# Reshaping a nanobody against an antibiotic biosynthesis monooxygenase

A tryptophan offers its broad ring from one strand of the target, an antibiotic biosynthesis monooxygenase from the Terrabacteria group. The site also takes in helical arginines and an acidic loop. Structures and binding changes alike come from computation, not laboratory measurement.

Target sequence: MFVHMSIHHPKPGKSEDLIASMHRFGSALEGAAGLREVHTLKDSRTGKLIGLAIWESEEAFRAGVSAARSAVENDPLEDWEEASEGFWLSKV

Starting nanobody: QVQLQESGGGLVQAGGSLRLSCAASGRTSSRYAMGWFRKAPGKEREFVAAISSSGRNTYYADSVKGRFAFSRDNAKNTVYLQMNSLKPEDTAVYYCVAMRDLGYLSDNSDDYDYWGQGTQVTVSS

Here is the predicted structure of the unmutated complex.
Amino acid sequence: MFVHMSIHHPKPGKSEDLIASMHRFGSALEGAAGLREVHTLKDSRTGKLIGLAIWESEEAFRAGVSAARSAVENDPLEDWEEASEGFWLSKV
Amino acid sequence: QVQLQESGGGLVQAGGSLRLSCAASGRTSSRYAMGWFRKAPGKEREFVAAISSSGRNTYYADSVKGRFAFSRDNAKNTVYLQMNSLKPEDTAVYYCVAMRDLGYLSDNSDDYDYWGQGTQVTVSS
């Protein structure tokens, strides 16, 4: 099991644009080989947005995200979020 | 929109070290993941390393893992590839590359939108 988690910090007034971008990326992942789950989540206390994808393997993750990048490659993410971080997670 | 300028290449004996630098300019963004690819004569271009926009995550080709270290200094818009324990097989033109950081590190050259001119690394035996 391989989990990719991303944390996104939306700019004031830009949460809906950022959520829409995250949904487009998640939708482009649907049907990818080895994808188990994909979710766009919100931390209700801070307003941070979380992308969560659960994969059978890291290899499946790399193939799936490479194929899906075009769904968001033209989004002006610099205008919608202050920062983002990615976490490449293995079950322990 | 993004211009990449490599430096630090040169001639070194096997077992030696070199540090490559790549400065990014133009439409700068702390949101760019960076990487290195290399092309040796008679071989296909191959992935070397990638680093996330924050510098927190790195990914290496198996052939360089443990010998190369990738880092970045976002205040200077510059990334560094420390190459240790160099082998003649590391001889190549090294290209600095960039893509928007979409939350993953890519070893696929097609994912990188911006490419530098390359810097020659020659490892003599």
């Amino acid at each position: 099991m391989f989990v990719h988690m991303s944390i996104h910090h939306p700019k004031p007034g830009k949460s809906e644009d950022l959520i829409a971008s995250m949904h487009r990326f998640g939708s482009a992942l649907e049907g990818a080989a080895g994808l188990r789950e994909v979710h766009t989540l919100k931390d209700s206390r801070t307003g941070k947005l979380i992308g969560l994808a659960i994969w059978e393997s890291e290899e499946a993750f790399r193939a799936g995200v490479s194929a899906a990048r075009s769904a968001v490659e033209n989004d002006p993410l610099e205008d919608w979020e202050e920062a983002s971080e990615g976490f490449w997670l293995s079950k322990v | 929109q993004v211009q990449l300028q490599e430096s630090g290449g040169g001639l070194v004996q096997a077992g030696g070290s070199l540090r490559l630098s790549c400065a990014a300019s133009g439409r700068t963004s702390s949101r760019y993941a960076m990487g290195w690819f290399r092309k040796a004569p008679g071989k296909e271009r191959e992935f070397v390393a990638a680093i996330s926009s924050s510098g927190r995550n790195t990914y290496y080709a198996d052939s360089v893992k443990g010998r190369f270290a990738f880092s970045r200094d976002n205040a200077k818009n510059t990334v560094y590839l420390q190459m240790n324990s160099l082998k003649p097989e590391d001889t190549a033109v090294y290209y600095c590359v960039a893509m928007r950081d979409l939350g993953y590190l890519s070893d696929n050259s097609d994912d990188y939108d911006y490419w530098g001119q390359g810097t020659q690394v020659t490892v003599s035996s």

Numbering runs sequentially along each chain, without an antibody scheme. CDR1, CDR2 and CDR3 are the nanobody's binding loops, and every swap is made in the binder, on the best design so far.

## Tyr59 to Thr and Gly103 to Ser

Would one anticipate weaker binding with Tyr59 to Thr and Gly103 to Ser?

Prediction: No, comparable binding is anticipated. In CDR2, Tyr59 rests against target Arg62, which the smaller threonine only grazes. In CDR3, position 103 keeps its hydrogen bond to target His4, made through backbone atoms that serine shares with glycine. Neither swap is kept.

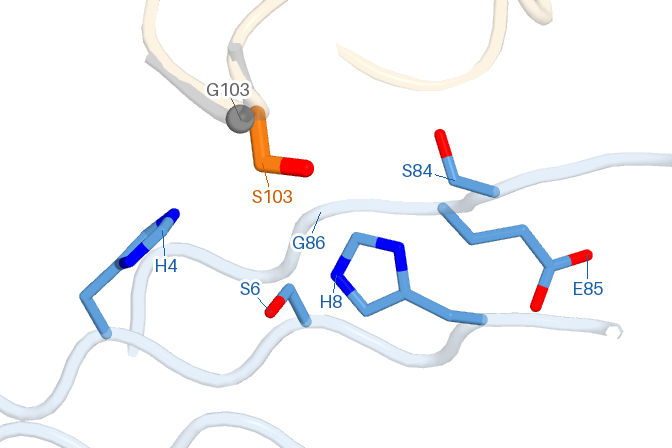
Gly103 to Ser near target His4, Ser6 and His8, with the old residue gray, the new orange and the target's residues blue. Here and below, any dashes link polar atoms that lie close in one sampled model; a bond that most other predictions lack is treated as absent in the text.

## Leu105 to Val

Does the nanobody bind better with Leu105 to Val?

Prediction: No, about the same. Both hydrophobic side chains lie against target Trp88, so the shorter one seems adequate here, although binder Arg56 loses its salt bridge to target Glu85. Leucine stays.

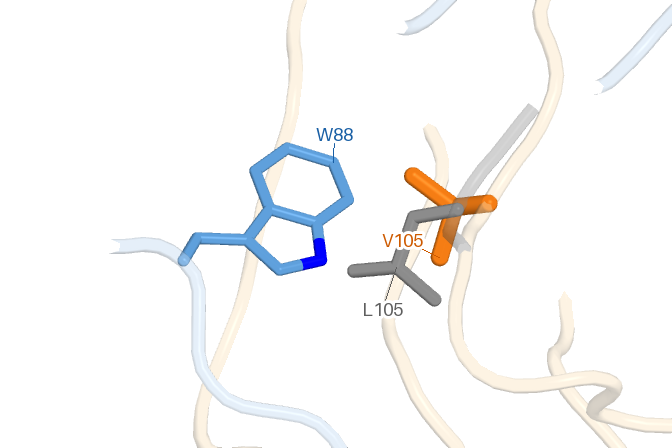
Leu105 to Val beside target Trp88.

## Ser30 to Tyr

Is the interaction likely to be reinforced by Ser30 to Tyr?

Prediction: Yes, likely reinforced. Ser30 in CDR1 has no lasting contact, whereas tyrosine reaches target Glu78. Binder Arg31 gains a backbone hydrogen bond to that same glutamate, suggesting that the ring helps seat the loop, though other contacts also come and go. This becomes the best design so far.

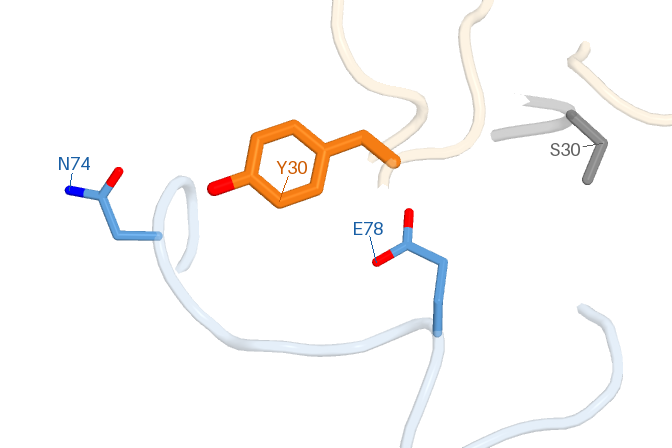
Ser30 to Tyr near target Asn74 and Glu78, with the old binder laid onto the new pose.

## Asn108 to Tyr

Is Asn108 to Tyr expected to enhance or reduce affinity?

Prediction: It is expected to do neither. This CDR3 position trades a hydrogen bond with target Ser66 for packing against it, perhaps an even exchange. Binder Tyr59 and Asp111 also give up contacts. The swap is dropped.

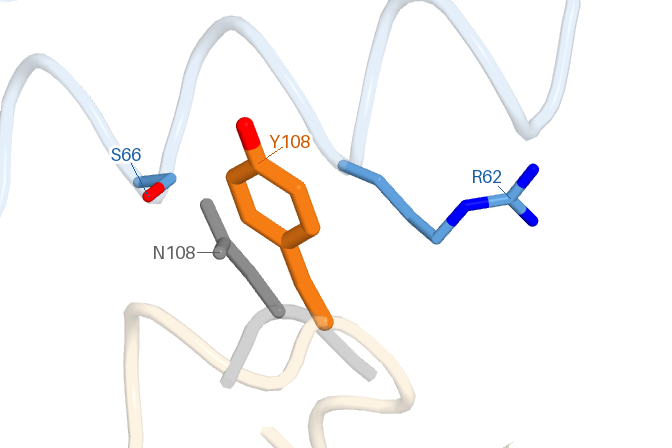
Asn108 to Tyr beside target Arg62 and Ser66.

## Leu102 to Ile and Asp111 to Asn

Do Leu102 to Ile and Asp111 to Asn strengthen or weaken the complex?

Prediction: They weaken it. Beforehand, Leu102 in CDR3 leans on target Arg69 and Glu73, while Asp111 hydrogen-bonds to target Ser66 and Arg69. Afterward, the binder cannot be placed reliably. Altered branching or lost charge could be responsible, but the paired swaps cannot be separated. Both are discarded.

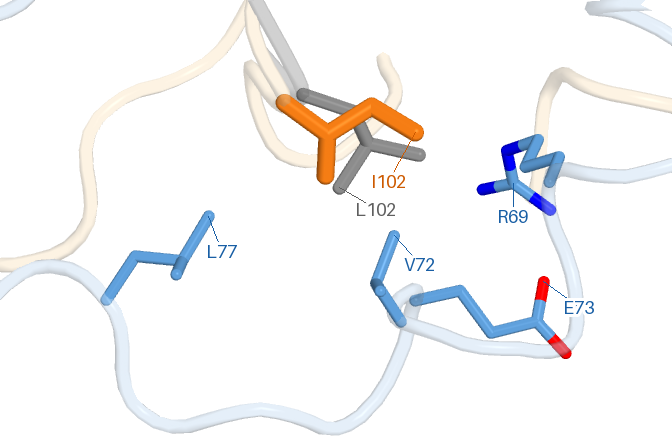
Leu102 to Ile among target Arg69, Val72, Glu73 and Leu77.

## Arg56 to Ser

Is Arg56 to Ser a gain-of-affinity swap?

Prediction: No, modelled affinity is essentially unchanged. Arg56 in CDR2 forms a salt bridge with target Glu85, and serine finds no regular partner, so the bridge appears to contribute little. Arginine remains.

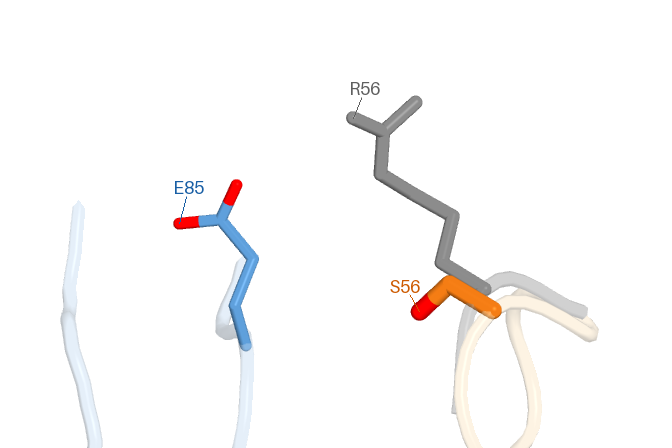
Arg56 to Ser beside target Glu85.

## Asp111 to Gln

Would one anticipate the Asp111 to Gln design to bind less well than the best design so far?

Prediction: No, one would anticipate better binding. Glutamine keeps the backbone hydrogen bond to target Arg69 but no longer packs against that residue, and it rests on target Ser66 where aspartate makes a hydrogen bond. Binder Asn108 also loses its bond to that serine. A longer, neutral side chain may suit this helix, though the contacts do not explain the gain. Gln111 is carried forward.

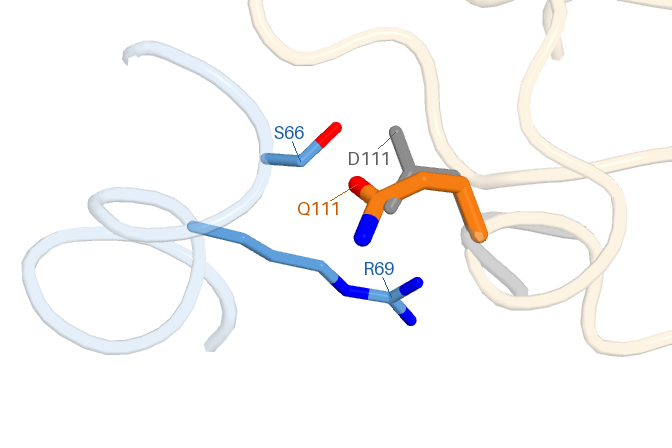
Asp111 to Gln beside target Ser66 and Arg69.

## Tyr30 to Ser

Does the nanobody bind better with Tyr30 to Ser?

Prediction: No, far worse. Restoring serine removes the ring that lies against target Glu78, and no dependable pose emerges. This supports the idea that tyrosine anchors CDR1, perhaps more so with Gln111 present. Tyr30 stays.

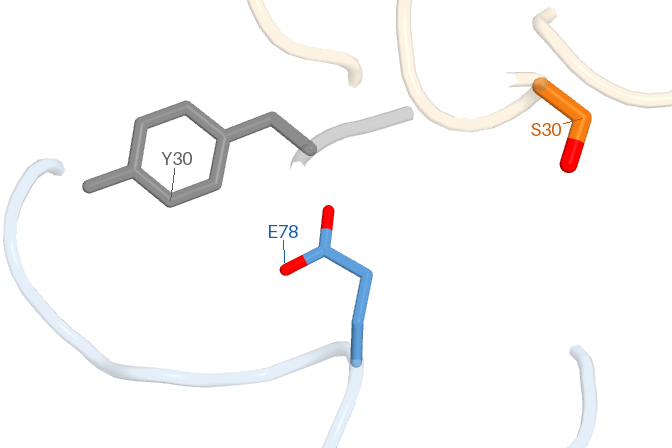
Tyr30 to Ser near target Glu78, with the variant laid onto the earlier design's pose.

## Arg100 to Met

Is the interaction likely to be reinforced by Arg100 to Met?

Prediction: No, likely undermined. Arg100 in CDR3 hydrogen-bonds to the backbone of target Glu73 and Asp75 and pairs with target Glu78. Methionine, with neither charge nor side-chain donors, merely brushes that glutamate. New CDR2 packing against target Phe87 and Trp88 apparently cannot compensate, and arginine is retained.

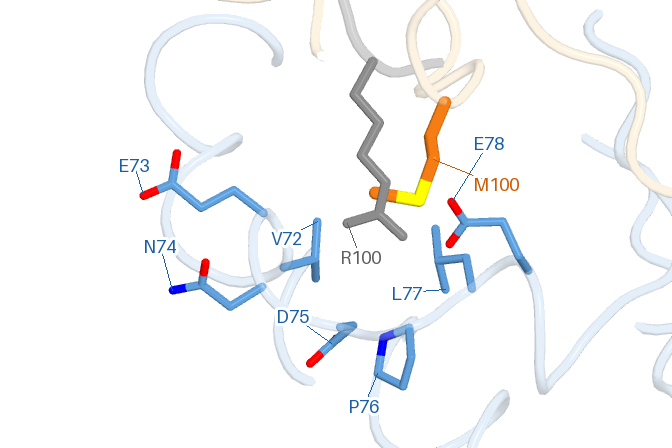
Arg100 to Met along the target stretch from Val72 to Glu78.

## Asp110 to Gln

Is Asp110 to Gln expected to enhance or reduce affinity?

Prediction: It is expected to enhance it. Either residue at this CDR3 position hardly reaches target Arg69, so the effect may be indirect. Binder Leu102 and Tyr104 regain packing against target Val72 and Ser66 respectively, while binder Asp107 loses a salt bridge to target Arg62. The loop may settle more snugly against the target. This is now the best design so far.

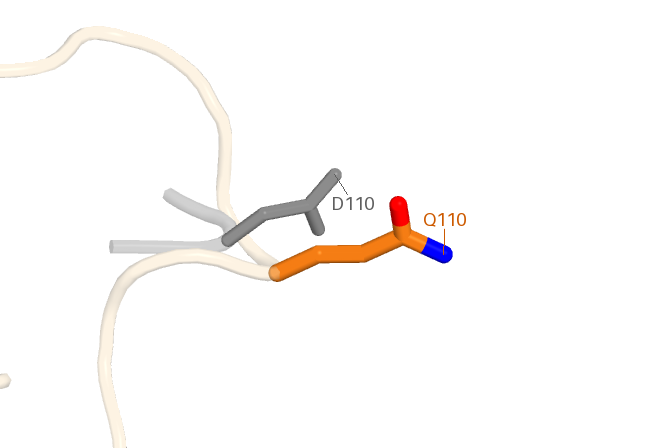
Asp110 to Gln, with no target residue close enough to be drawn.

## Asp113 to Thr

Does Asp113 to Thr strengthen or weaken the complex?

Prediction: It weakens it greatly. Asp113 in CDR3 forms a salt bridge with target Arg69, whereas neutral threonine holds no contact. That arginine finds new interactions with binder Met99, Arg100 and Tyr104 and loses its bond to binder Gln111. The rearrangement seems a poor substitute for an opposite charge, and Asp113 stays.

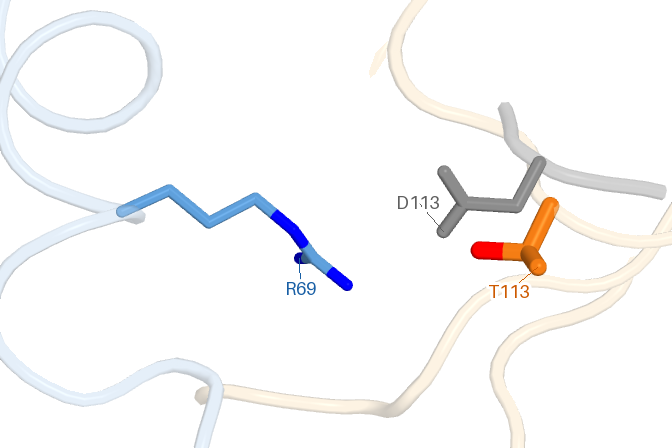
Asp113 to Thr beside target Arg69.

## Tyr30 to Asp and Asp113 to Gly

Do Tyr30 to Asp and Asp113 to Gly bring a gain of affinity?

Prediction: No, computed affinity falls sharply. The swaps remove both the ring against target Glu78 and the charge paired with target Arg69, and the binder's placement becomes uncertain. Asp30 might also repel the glutamate, but each swap's share is unknown. Neither is kept.

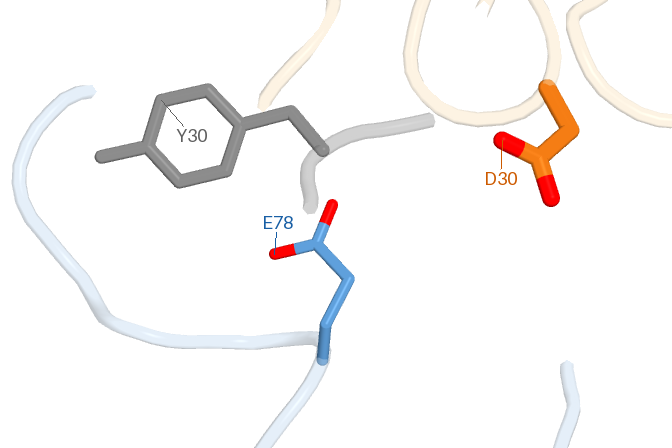
Tyr30 to Asp near target Glu78, with the variant laid onto the earlier design's pose.

## Arg27 to Phe and Met34 to Ile

Would one anticipate weaker binding with Arg27 to Phe and Met34 to Ile?

Prediction: No, one would anticipate better binding. Neither CDR1 position consistently touches the target, before or after, but binder Arg31 gains a salt bridge to target Glu78. The swaps may shape the loop so that it presents this arginine better, though neither can be credited alone. Both are carried forward.

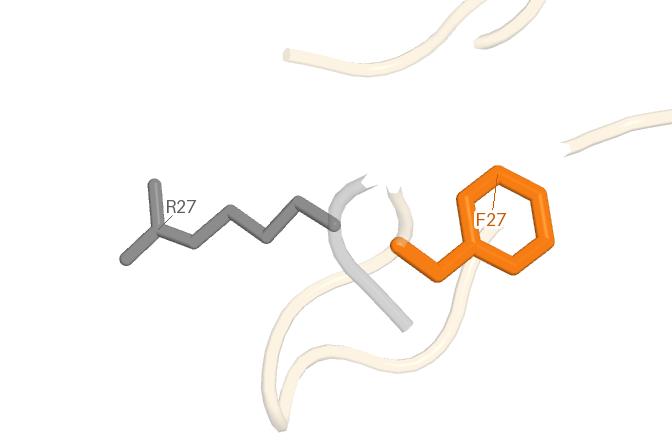
Arg27 to Phe, with no target residue near enough to appear.

## Leu105 to Val alongside Phe27 and Ile34

Does the nanobody, as it now stands, bind better with Leu105 to Val?

Prediction: No, worse. Valine still meets target Trp88, but binder Asn57 leaves that ring, binder Tyr59 leaves target Arg62, and binder Arg31 loses its bridge to target Glu78. Binder Arg56 and Asp107 gain contacts, apparently not enough to compensate. Since the same swap is neutral in the starting design, leucine's extra reach seems to matter only in some surroundings. Leucine stays.

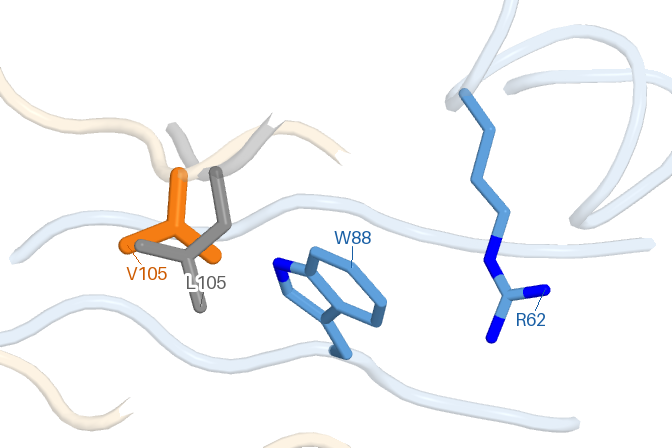
Leu105 to Val near target Arg62 and Trp88.

## Arg100 to Trp

Is the interaction likely to be reinforced by Arg100 to Trp?

Prediction: No, likely undermined severely. Tryptophan lies against target Leu77 but gives up arginine's bonds to the backbone of target Glu73 and Asp75 and its bridge to target Glu78. Binder Arg31 loses its polar links to that glutamate too. As with methionine, hydrophobic bulk seems unable to replace a charged donor at this acidic loop. The swap is dropped.

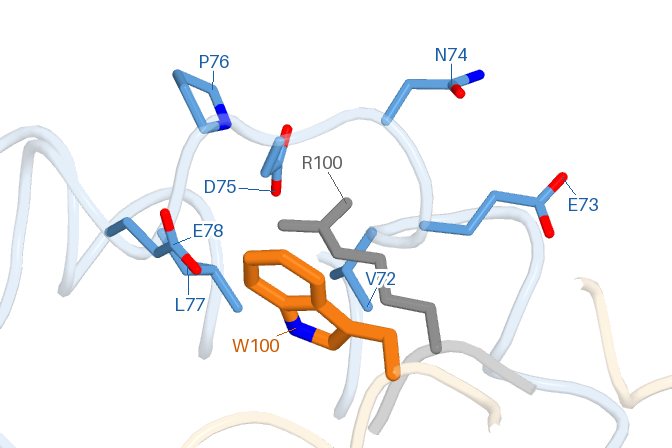
Arg100 to Trp near target Glu73, Asp75, Leu77 and Glu78.

## Ser29 to Glu and Asn57 to Leu

Are Ser29 to Glu and Asn57 to Leu expected to enhance or reduce affinity?

Prediction: They are expected to do neither. Position 29 in CDR1 only skims target Glu78 either way. In CDR2, leucine keeps asparagine's contact with target Trp88 but loses its hydrogen bond to the backbone of target Gly86. A new hydrogen bond from binder Tyr59 to target Arg62 may offset that. Neither swap is kept.

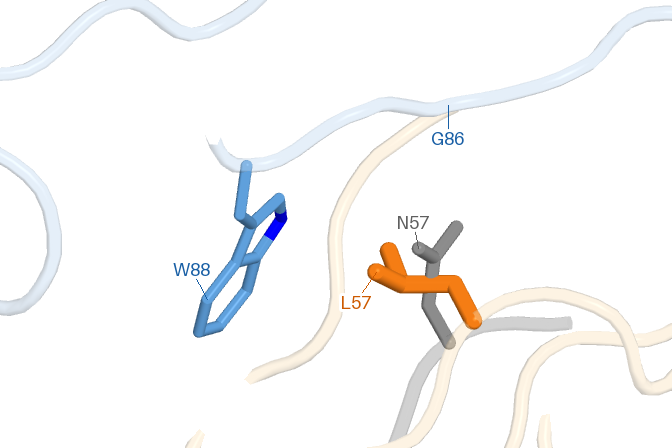
Asn57 to Leu beside target Gly86 and Trp88.

## Which design comes out best?

The best design combines Arg27 to Phe, Ser30 to Tyr, Met34 to Ile, Asp110 to Gln and Asp111 to Gln. It is predicted to bind far better than the starting nanobody, with a confidently modelled interface.

Final sequence: QVQLQESGGGLVQAGGSLRLSCAASGFTSYRYAIGWFRKAPGKEREFVAAISSSGRNTYYADSVKGRFAFSRDNAKNTVYLQMNSLKPEDTAVYYCVAMRDLGYLSDNSQQYDYWGQGTQVTVSS

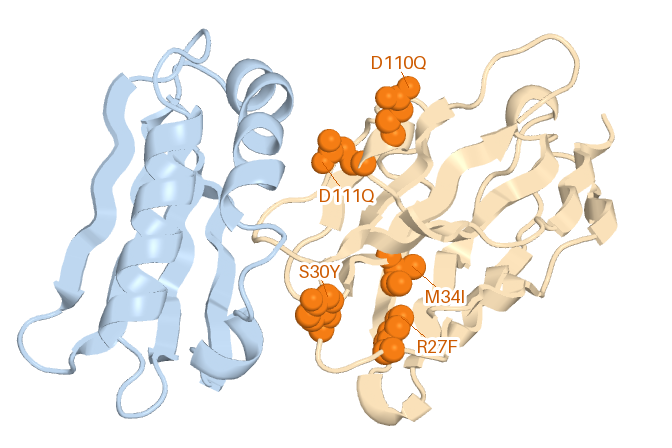
The whole final complex, with the target pale blue, the binder pale orange and the side chains that differ from the start as orange spheres.

## What does this target want from a binder?

The predictions favor matched charges: binder Arg100 at the target's acidic loop and Glu78, and binder Asp113 opposite target Arg69. They also favor a tyrosine ring at binder position 30 against target Glu78, beside binder Arg31, which pairs with target Glu78 and Glu81.

CDR3 supplies hydrophobic packing, with Leu102 on target Arg69, Val72 and Glu73, Tyr104 on target Phe25, Val65 and Ser66, and Leu105 on target Trp88. Binder Arg31, Leu102 and Tyr104 are never swapped alone, so their roles rest mainly on modelled contacts. Glutamine is preferred to aspartate at binder positions 110 and 111, and Phe27 with Ile34 appears to help indirectly. CDR2 tolerates the swaps tried.

The predictions argue against hydrophobic replacements for binder Arg100, removing the charge of Asp113, shrinking Tyr30 and, once the other gains are in place, shortening Leu105.